The starting design was an antibody Fv that sat against a helix and the neighboring strands of a glutaredoxin domain-containing protein from Hyphomicrobiales.

Target sequence: MYASTYSPVVRRPQTADVAVYGSRWCGITMMVRRHLDRAGVPYRFIDWEAHPEARTQLEWIAGGRIGSPTVTIGGQVLVQPSLRELDWALSRAGYR

Starting design: VH: QVQLQESGPGLVKPSQTLSLTCSFSGFSSSSGISVDGWIRQPSGKGLEWLAYIRTDDSKDYNPSLKSRLTISKDTSKNQVSLKITSVTAADTAVYFCARLEIFQKEYWGQGTLVTVSS VL: DIQMTQSTSSLSASVGDRVTITCRASQRIKKSVAWYQQKPGKAVKLLIYYANRLQSGVPSRFSGSGSGTDYTLTISSLQQEDFATYFCQQHKSQTTTFGQGTKLEIK

Backbone model:
């Protein structure tokens, strides 16, 4: 079962879910999660080593290409985004 | 209260284009990523996948039918459509639409019968 | 394309029996297998995903197993409402395919 991380945050009305898929021990995944934590953005973390069915489903839904981390923001899929790319996507989805 | 409703012509003549529409209602805008698709079942036979369209508009088609299939979506109407050109009696089937979302959420319509006959 | 073969097209059993339905993939599919139940006039119902994960709301008498190319659906104690046709599906590739179906008839 997937777990979400929730933090109080000042943001626009929340219309998009944020999820982070990847290996818990991947350095880039850890960096993205820390960034989201610092920004107060709530998200679910899906450790796909523990939940291989989630990796399989994401691969299929995203059209085949994924990597740790893959971040979903509503209908957007960001494969291994830079923090700049992540911030841009969050801003467009109503996060500050 | 999510619903998928197929809409089709019921009867189509051979060589014409079959057009199908799936209307989606009750889905939350925050659910995000999905794959929408069409599956058909000829009478007394198995299920045959036809096409999928993703949130980013990327598409996959059943290779044996690809030259005759076009899938598209209209986000303003919450609809996904399929066209099948040059139909024959072999295209007579019940046509289902389905939506697949992350976290193992899967929704199917009830199906609509299309008969190809002169 | 990855072909899914259900070698048994129909199967008869009695209420209370243990029933196993098999599906073989033409290549290894890493448990990317779903099992569906279809009754006449009803929407198709997902039972099992990722080979052995039970979908929410599906009775626990249904279970799945397998790896590589060989996968099974098991009904541990057949009930009257389990009379249906069962399909496997692979979603390892983007060109998903279904098995031909196994019709389960209650004797």
């Amino acid at each position: 079962m997937y777990a979400s991380t929730y933090s109080p945050v000042v943001r626009r009305p929340q219309t998009a879910d944020v999820a982070v898929y990847g290996s818990r021990w991947c350095g880039i995944t850890m960096m993205v999660r820390r960034h989201l934590d610092r920004a107060g953005v709530p998200y679910r973390f899906i450790d796909w080593e523990a939940h291989p069915e989630a990796r399989t489903q994401l691969e299929w839904i995203a059209g085949g290409r994924i990597g740790s981390p893959t971040v979903t923001i509503g209908g957007q899929v960001l494969v291994q985004p830079s923090l700049r790319e992540l911030d841009w996507a969050l801003s467009r989805a109503g996060y500050r | 209260q999510v619903q998928l409703q197929e809409s089709g012509p019921g009867l189509v003549k051979p060589s014409q284009t079959l057009s199908l529409t799936c209307s989606f209602s009750g889905f939350s805008s925050s659910s995000g990523i999905s794959v929408d698709g069409w599956i058909r079942q000829p009478s007394g036979k198995g299920l045959e996948w036809l096409a999928y369209i993703r949130t980013d508009d990327s598409k996959d088609y059943n290779p044996s039918l690809k030259s005759r299939l076009t899938i598209s979506k209209d986000t303003s109407k919450n609809q996904v459509s399929l066209k099948i050109t040059s139909v024959t009696a072999a295209d007579t089937a019940v046509y289902f639409c389905a939506r697949l979302e992350i976290f193992q959420k899967e929704y199917w319509g009830q199906g609509t019968l299309v008969t190809v006959s002169s | 394309d990855i072909q899914m073969t259900q070698s048994t097209s129909s199967l008869s059993a009695s209420v209370g029996d243990r029933v196993t339905i098999t599906c073989r993939a033409s290549q290894r599919i890493k448990k990317s297998v779903a099992w569906y139940q279809q009754k006449p006039g009803k929407a198709v119902k997902l039972l099992i995903y990722y080979a052995n994960r039970l979908q929410s709301g599906v009775p626990s008498r249904f279970s799945g197993s397998g790896s590589g190319t060989d996968y099974t659906l098991t009904i541990s104690s057949l009930q009257q409402e389990d009379f249906a046709t069962y399909f496997c599906q692979q979603h390892k590739s983007q060109t998903t395919t279904f098995g031909q179906g196994t019709k389960l008839e209650i004797k």

All structures, and all judgments of whether a mutation strengthened, weakened or preserved binding, were computed rather than measured. Binder residues carry H: or L: for the heavy or light chain and are numbered sequentially along each; target residues have no prefix.

On the helix, W60 was surrounded by H:V35, H:Y52, H:L100, L:H91 and L:T96. Q57 hydrogen-bonded with CDR-H3, while E53 faced the light chain. Beside the helix, H:I33 lay on a patch around I61 and V77, and H:F103 rested against R44 and I46. Each candidate was made from the current lead, the best design up to that point, and compared with it.

## Candidate 1: H:V35->F

This mutation enlarged a CDR-H1 valine that touched W60 and I61. The modelled interaction became much weaker, and the binder could not be placed reliably. With no new contacts to inspect, one possible explanation was that a phenyl ring needed more room than this spot offered.

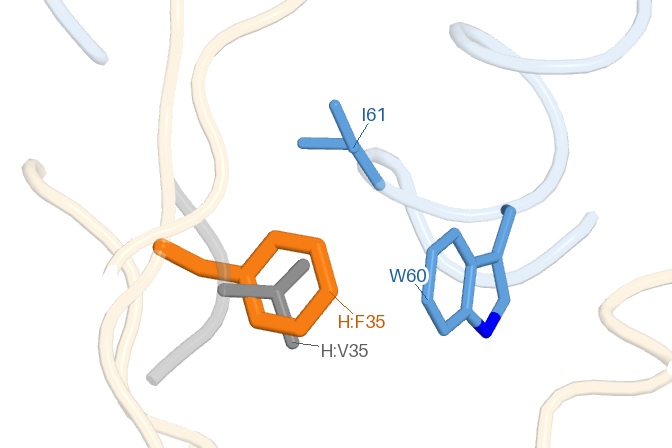
H:V35->F beside W60 and I61, with the old side chain in gray, the new one in orange and target residues in blue. In every panel, a dashed line is a polar contact in that particular model; some don't hold up in repeat predictions, and the text doesn't count them.

## Candidate 2: H:R54->I and L:Q94->G

H:R54 in CDR-H2 hydrogen-bonded to the backbone of W60 and I61, and both it and L:Q94 in CDR-L3 touched G63. Replacing them was computed to be highly unfavorable, leaving no trustworthy binding arrangement. Isoleucine's side chain cannot donate hydrogen bonds to the carbonyls exposed at a helix end, which may have mattered, but glycine could also have loosened CDR-L3.

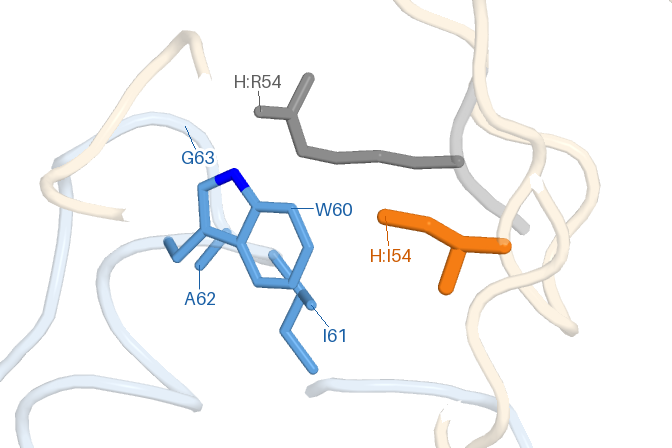
H:R54->I with target residues W60, I61, A62 and G63.

## Candidate 3: H:S34->Y

Tyrosine replaced a CDR-H1 serine that only grazed I61. The modelled interaction got weaker. The ring still only grazed I61. Nearby, H:G32 gained a backbone hydrogen bond with G75 and H:I102 reached Y21, but H:I33 lost V77, suggesting that the added bulk disturbed the loop's fit.

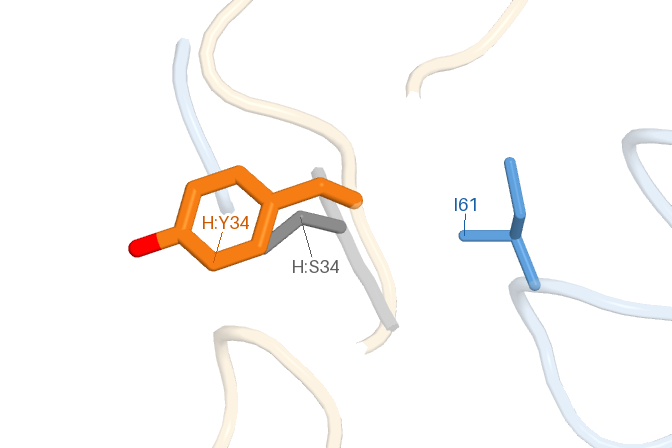
H:S34->Y next to the target's I61.

## Candidate 4: H:I33->P

H:I33 in CDR-H1 lay against I61, T72, G75 and V77, and its backbone hydrogen-bonded to that of G74. Proline here was computed to be favorable, and this candidate became the current lead. The ring kept the same packing partners, although the G74 bond disappeared, as did one between the L:S93 backbone and W60. Proline restricts backbone motion, so it may have held the loop in a suitable shape.

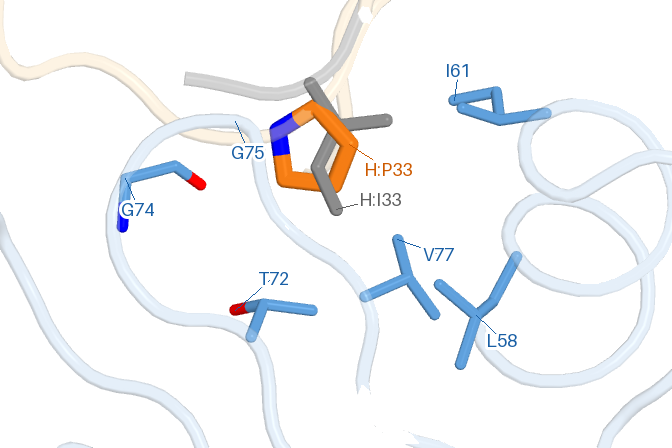
H:I33->P among L58, I61, T72, G74, G75 and V77.

## Candidate 5: L:Y50->P

In the current lead, this CDR-L2 tyrosine covered P52, E53 and T56 at the start of the helix. With proline, the modelled interaction was far weaker. The new residue reached only E53, and H:E101 and H:Q104 lost their hydrogen bonds to Q57. Removing the broad ring while constraining the backbone probably unsettled the adjacent CDR-H3 as well.

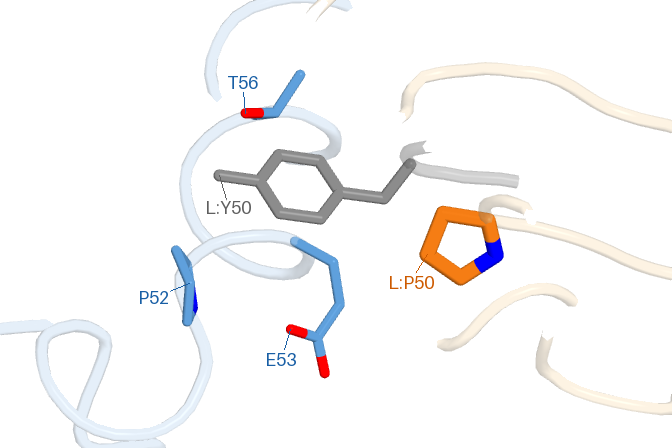
L:Y50->P against P52, E53 and T56.

## Candidate 6: H:I102->L and H:Q104->V

Both mutations fell in CDR-H3, where H:I102 touched I61 and H:Q104 hydrogen-bonded to Q57 and the E53 backbone. Together they were computed to be unfavorable. Leucine added contacts with Y21 and L58, but valine kept only the bond from its own backbone to Q57. Losing the glutamine amide plausibly outweighed the extra packing, though neither mutation was tested alone.

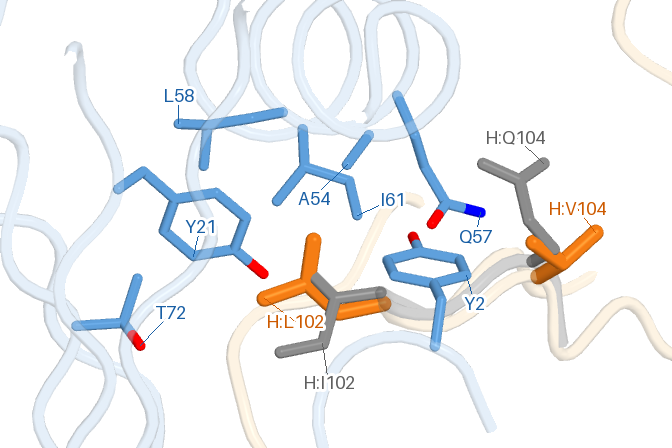
H:I102->L and H:Q104->V with nearby target residues including Y21, Q57, L58 and I61.

## Candidate 7: L:Y49->M

L:Y49, a framework residue just before CDR-L2, leaned on E53. Methionine weakened the modelled interaction greatly. It touched Q57 instead, while H:I102 gained contacts with Y21, Q57 and L58, and Q57 lost its bonds to the H:E101 backbone and H:Q104 side chain. The flat tyrosine may have supported that polar arrangement in a way a flexible chain could not.

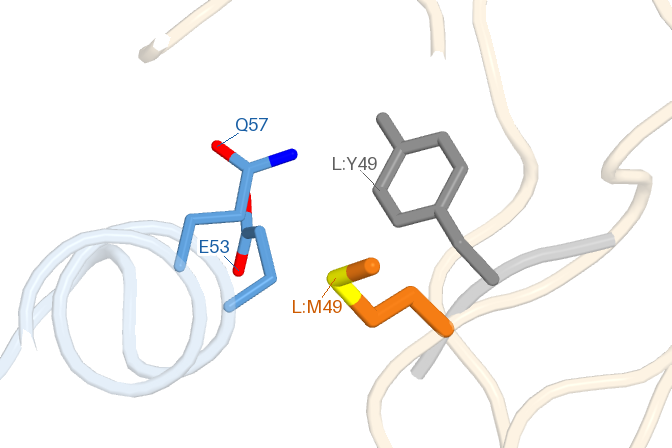
L:Y49->M near E53 and Q57.

## Candidate 8: H:P33->M

The proline resting on I61, T72, G75 and V77 was exchanged for methionine. The change was computed to be strongly unfavorable. Methionine reached L58 but gave up G75. Since isoleucine, proline and methionine are all nonpolar, shape and backbone restraint seemed to matter more here than hydrophobic reach.

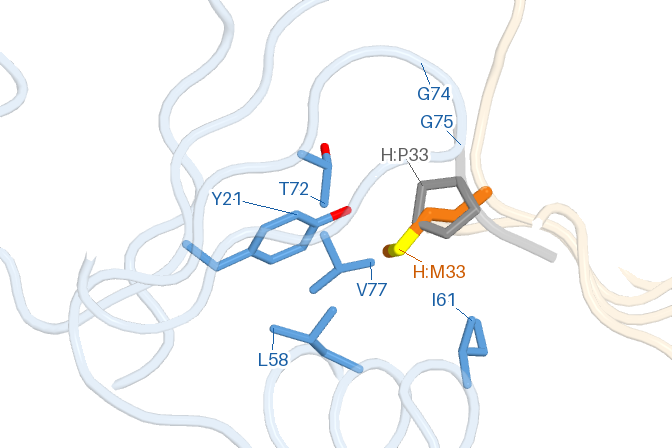
H:P33->M amid target residues including L58, I61, T72, G75 and V77.

## Candidate 9: L:Y50->S

Serine took the place of the tyrosine spanning P52, E53 and T56. A weaker modelled interaction resulted. Serine merely brushed E53, and new packing of H:S30 on A16 and L:R53 on E53 did not compensate. Alongside the proline result, this suggested that the ring's coverage was valuable; the smaller penalty here may have reflected the surviving Q57 bonds.

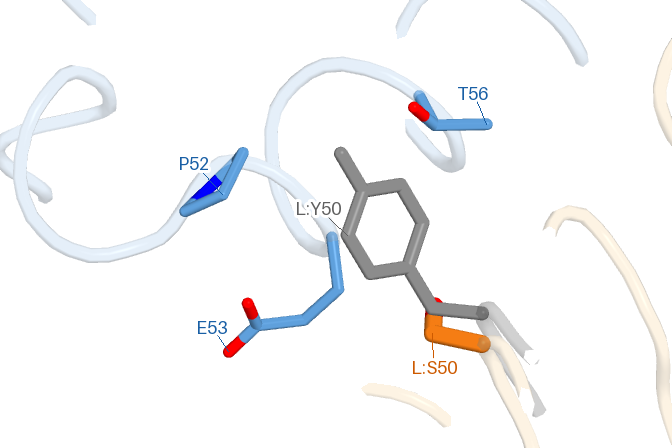
L:Y50->S beside P52, E53 and T56.

## Candidate 10: H:K105->S

This mutation shortened a CDR-H3 lysine that made only marginal contact with Q57. The modelled interaction became much weaker. Serine had no stable target contact, and H:E101 and H:Q104 lost their bonds to Q57, while H:I102 settled against Y21, Q57 and L58. The lysine probably acted indirectly, by helping to shape the loop.

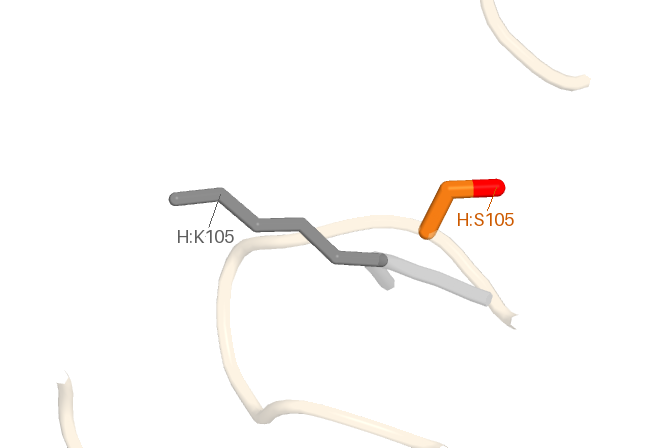
H:K105->S, with no target residue near enough to be drawn.

## Candidate 11: H:R54->Y and L:Y50->V

H:R54 bonded to the W60 and I61 backbone and lay along I61, A62 and G63, while L:Y50 covered P52, E53 and T56. The double mutation was computed to be very unfavorable, and no dependable model of the complex emerged. It may have removed support at both ends of the helix, but the share of each mutation was unknown.

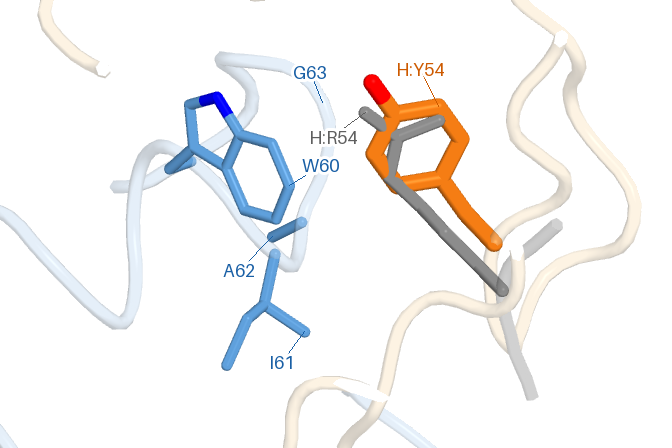
H:R54->Y alongside W60, I61, A62 and G63.

## Candidate 12: H:S30->Y and H:K105->E

H:S30 in CDR-H1 skimmed T15, A16, D17 and G74, and H:K105 lightly touched Q57. Mutating both made the modelled interaction far weaker. The binder shifted, bringing the tyrosine onto V9 and the glutamate onto Y6. CDR-H3 found some new packing, but H:E101 lost its Q57 bond, H:F103 left R44 and H:R54 left G63. Loss of the lysine was a plausible cause, given candidate 10, although the tyrosine could also have contributed.

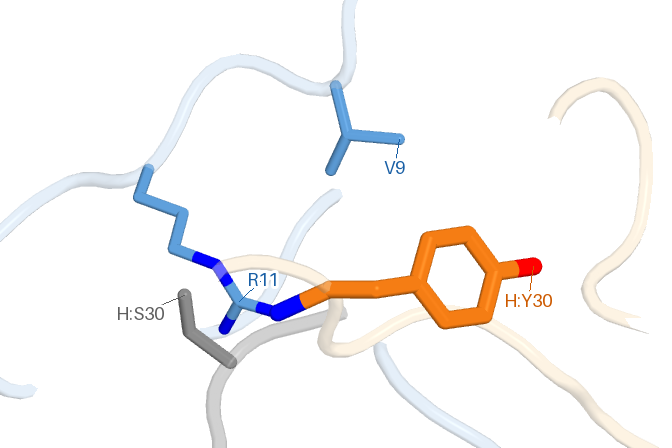
H:S30->Y near V9 and R11, with the old binder laid onto the new pose.

## Candidate 13: L:R53->K and L:H91->R

L:R53 in CDR-L2 formed a salt bridge with the target's E53, and L:H91 in CDR-L3 touched W60. The modelled interaction got stronger, and both mutations joined H:P33 in the current lead. Lysine scarcely reached E53, arginine stayed on W60, and H:Q104 added packing against Q57. Arginine can lie favorably against a tryptophan ring, which might explain the gain, but the two mutations were not separated.

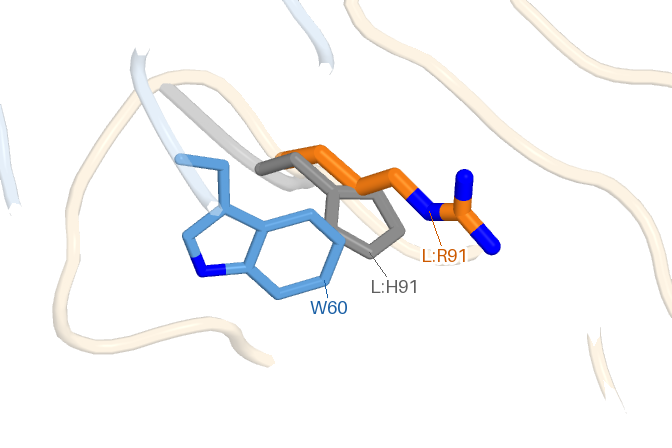
L:H91->R next to the target's W60.

## Candidate 14: H:L100->Y

H:L100 in CDR-H3 was another neighbor of W60. Tyrosine was computed to be favorable there and was carried into the current lead. It kept the W60 contact, while L:T96 lost its own and H:S30 gained a backbone hydrogen bond with D17. An aromatic ring may have matched the flat tryptophan better, though the distant bond could also have helped.

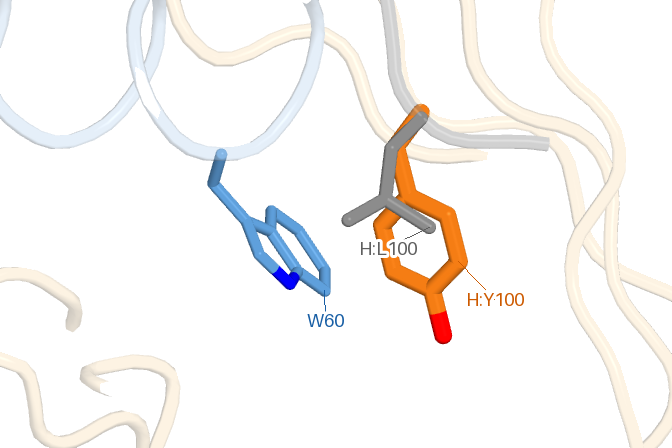
H:L100->Y beside the target's W60.

## Candidate 15: H:T55->N

Asparagine replaced a CDR-H2 threonine that rested on G75. The modelled interaction was essentially unchanged, so the current lead kept threonine. Asparagine made the same contact, suggesting that either small polar side chain suited this spot.

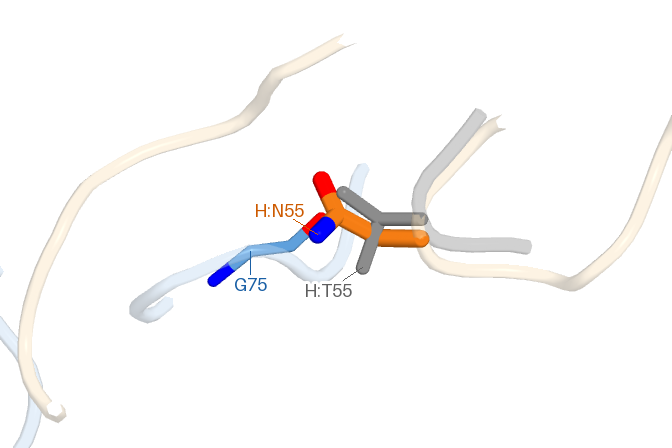
H:T55->N next to the target's G75.

## The final design and what the target wants

The best design was candidate 14, which carried H:I33->P, H:L100->Y, L:R53->K and L:H91->R. Its modelled interaction was much stronger than that of the starting design, and its interface was predicted with confidence.

Final design: VH: QVQLQESGPGLVKPSQTLSLTCSFSGFSSSSGPSVDGWIRQPSGKGLEWLAYIRTDDSKDYNPSLKSRLTISKDTSKNQVSLKITSVTAADTAVYFCARYEIFQKEYWGQGTLVTVSS VL: DIQMTQSTSSLSASVGDRVTITCRASQRIKKSVAWYQQKPGKAVKLLIYYANKLQSGVPSRFSGSGSGTDYTLTISSLQQEDFATYFCQQRKSQTTTFGQGTKLEIK

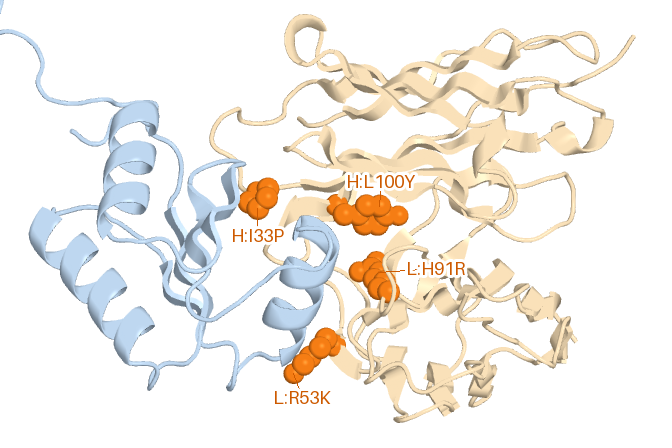
The whole final complex, with the target in pale blue, the binder in pale orange and side chains that differ from the start as orange spheres.

The predictions favored a binder that held the helix from P52 to A62 along its length. Around W60 they favored broad, flat side chains: H:Y100, the unvaried H:Y52, and L:R91, which was tested only together with L:K53. Beside I61, small H:V35 was preferred to phenylalanine, and the patch formed with T72, G75 and V77 was best served by compact, rigid H:P33.

At the start of the helix, the predictions favored aromatic L:Y49 and L:Y50, whereas the salt bridge to E53 was dispensable. At its far end they appeared to favor a hydrogen-bond donor such as H:R54, though this residue was only changed in pairs. In between, they favored keeping Q57 bonded to the backbone of H:E101, H:F103 and H:Q104 and to the H:Q104 amide, with lysine retained at H:K105.

The changes to avoid, by these predictions, were bulky rings at H:S34 or H:V35, a long flexible chain at H:P33, removal of L:Y49 or L:Y50, and any exchange of the Q57 hydrogen bonds for extra nonpolar contact.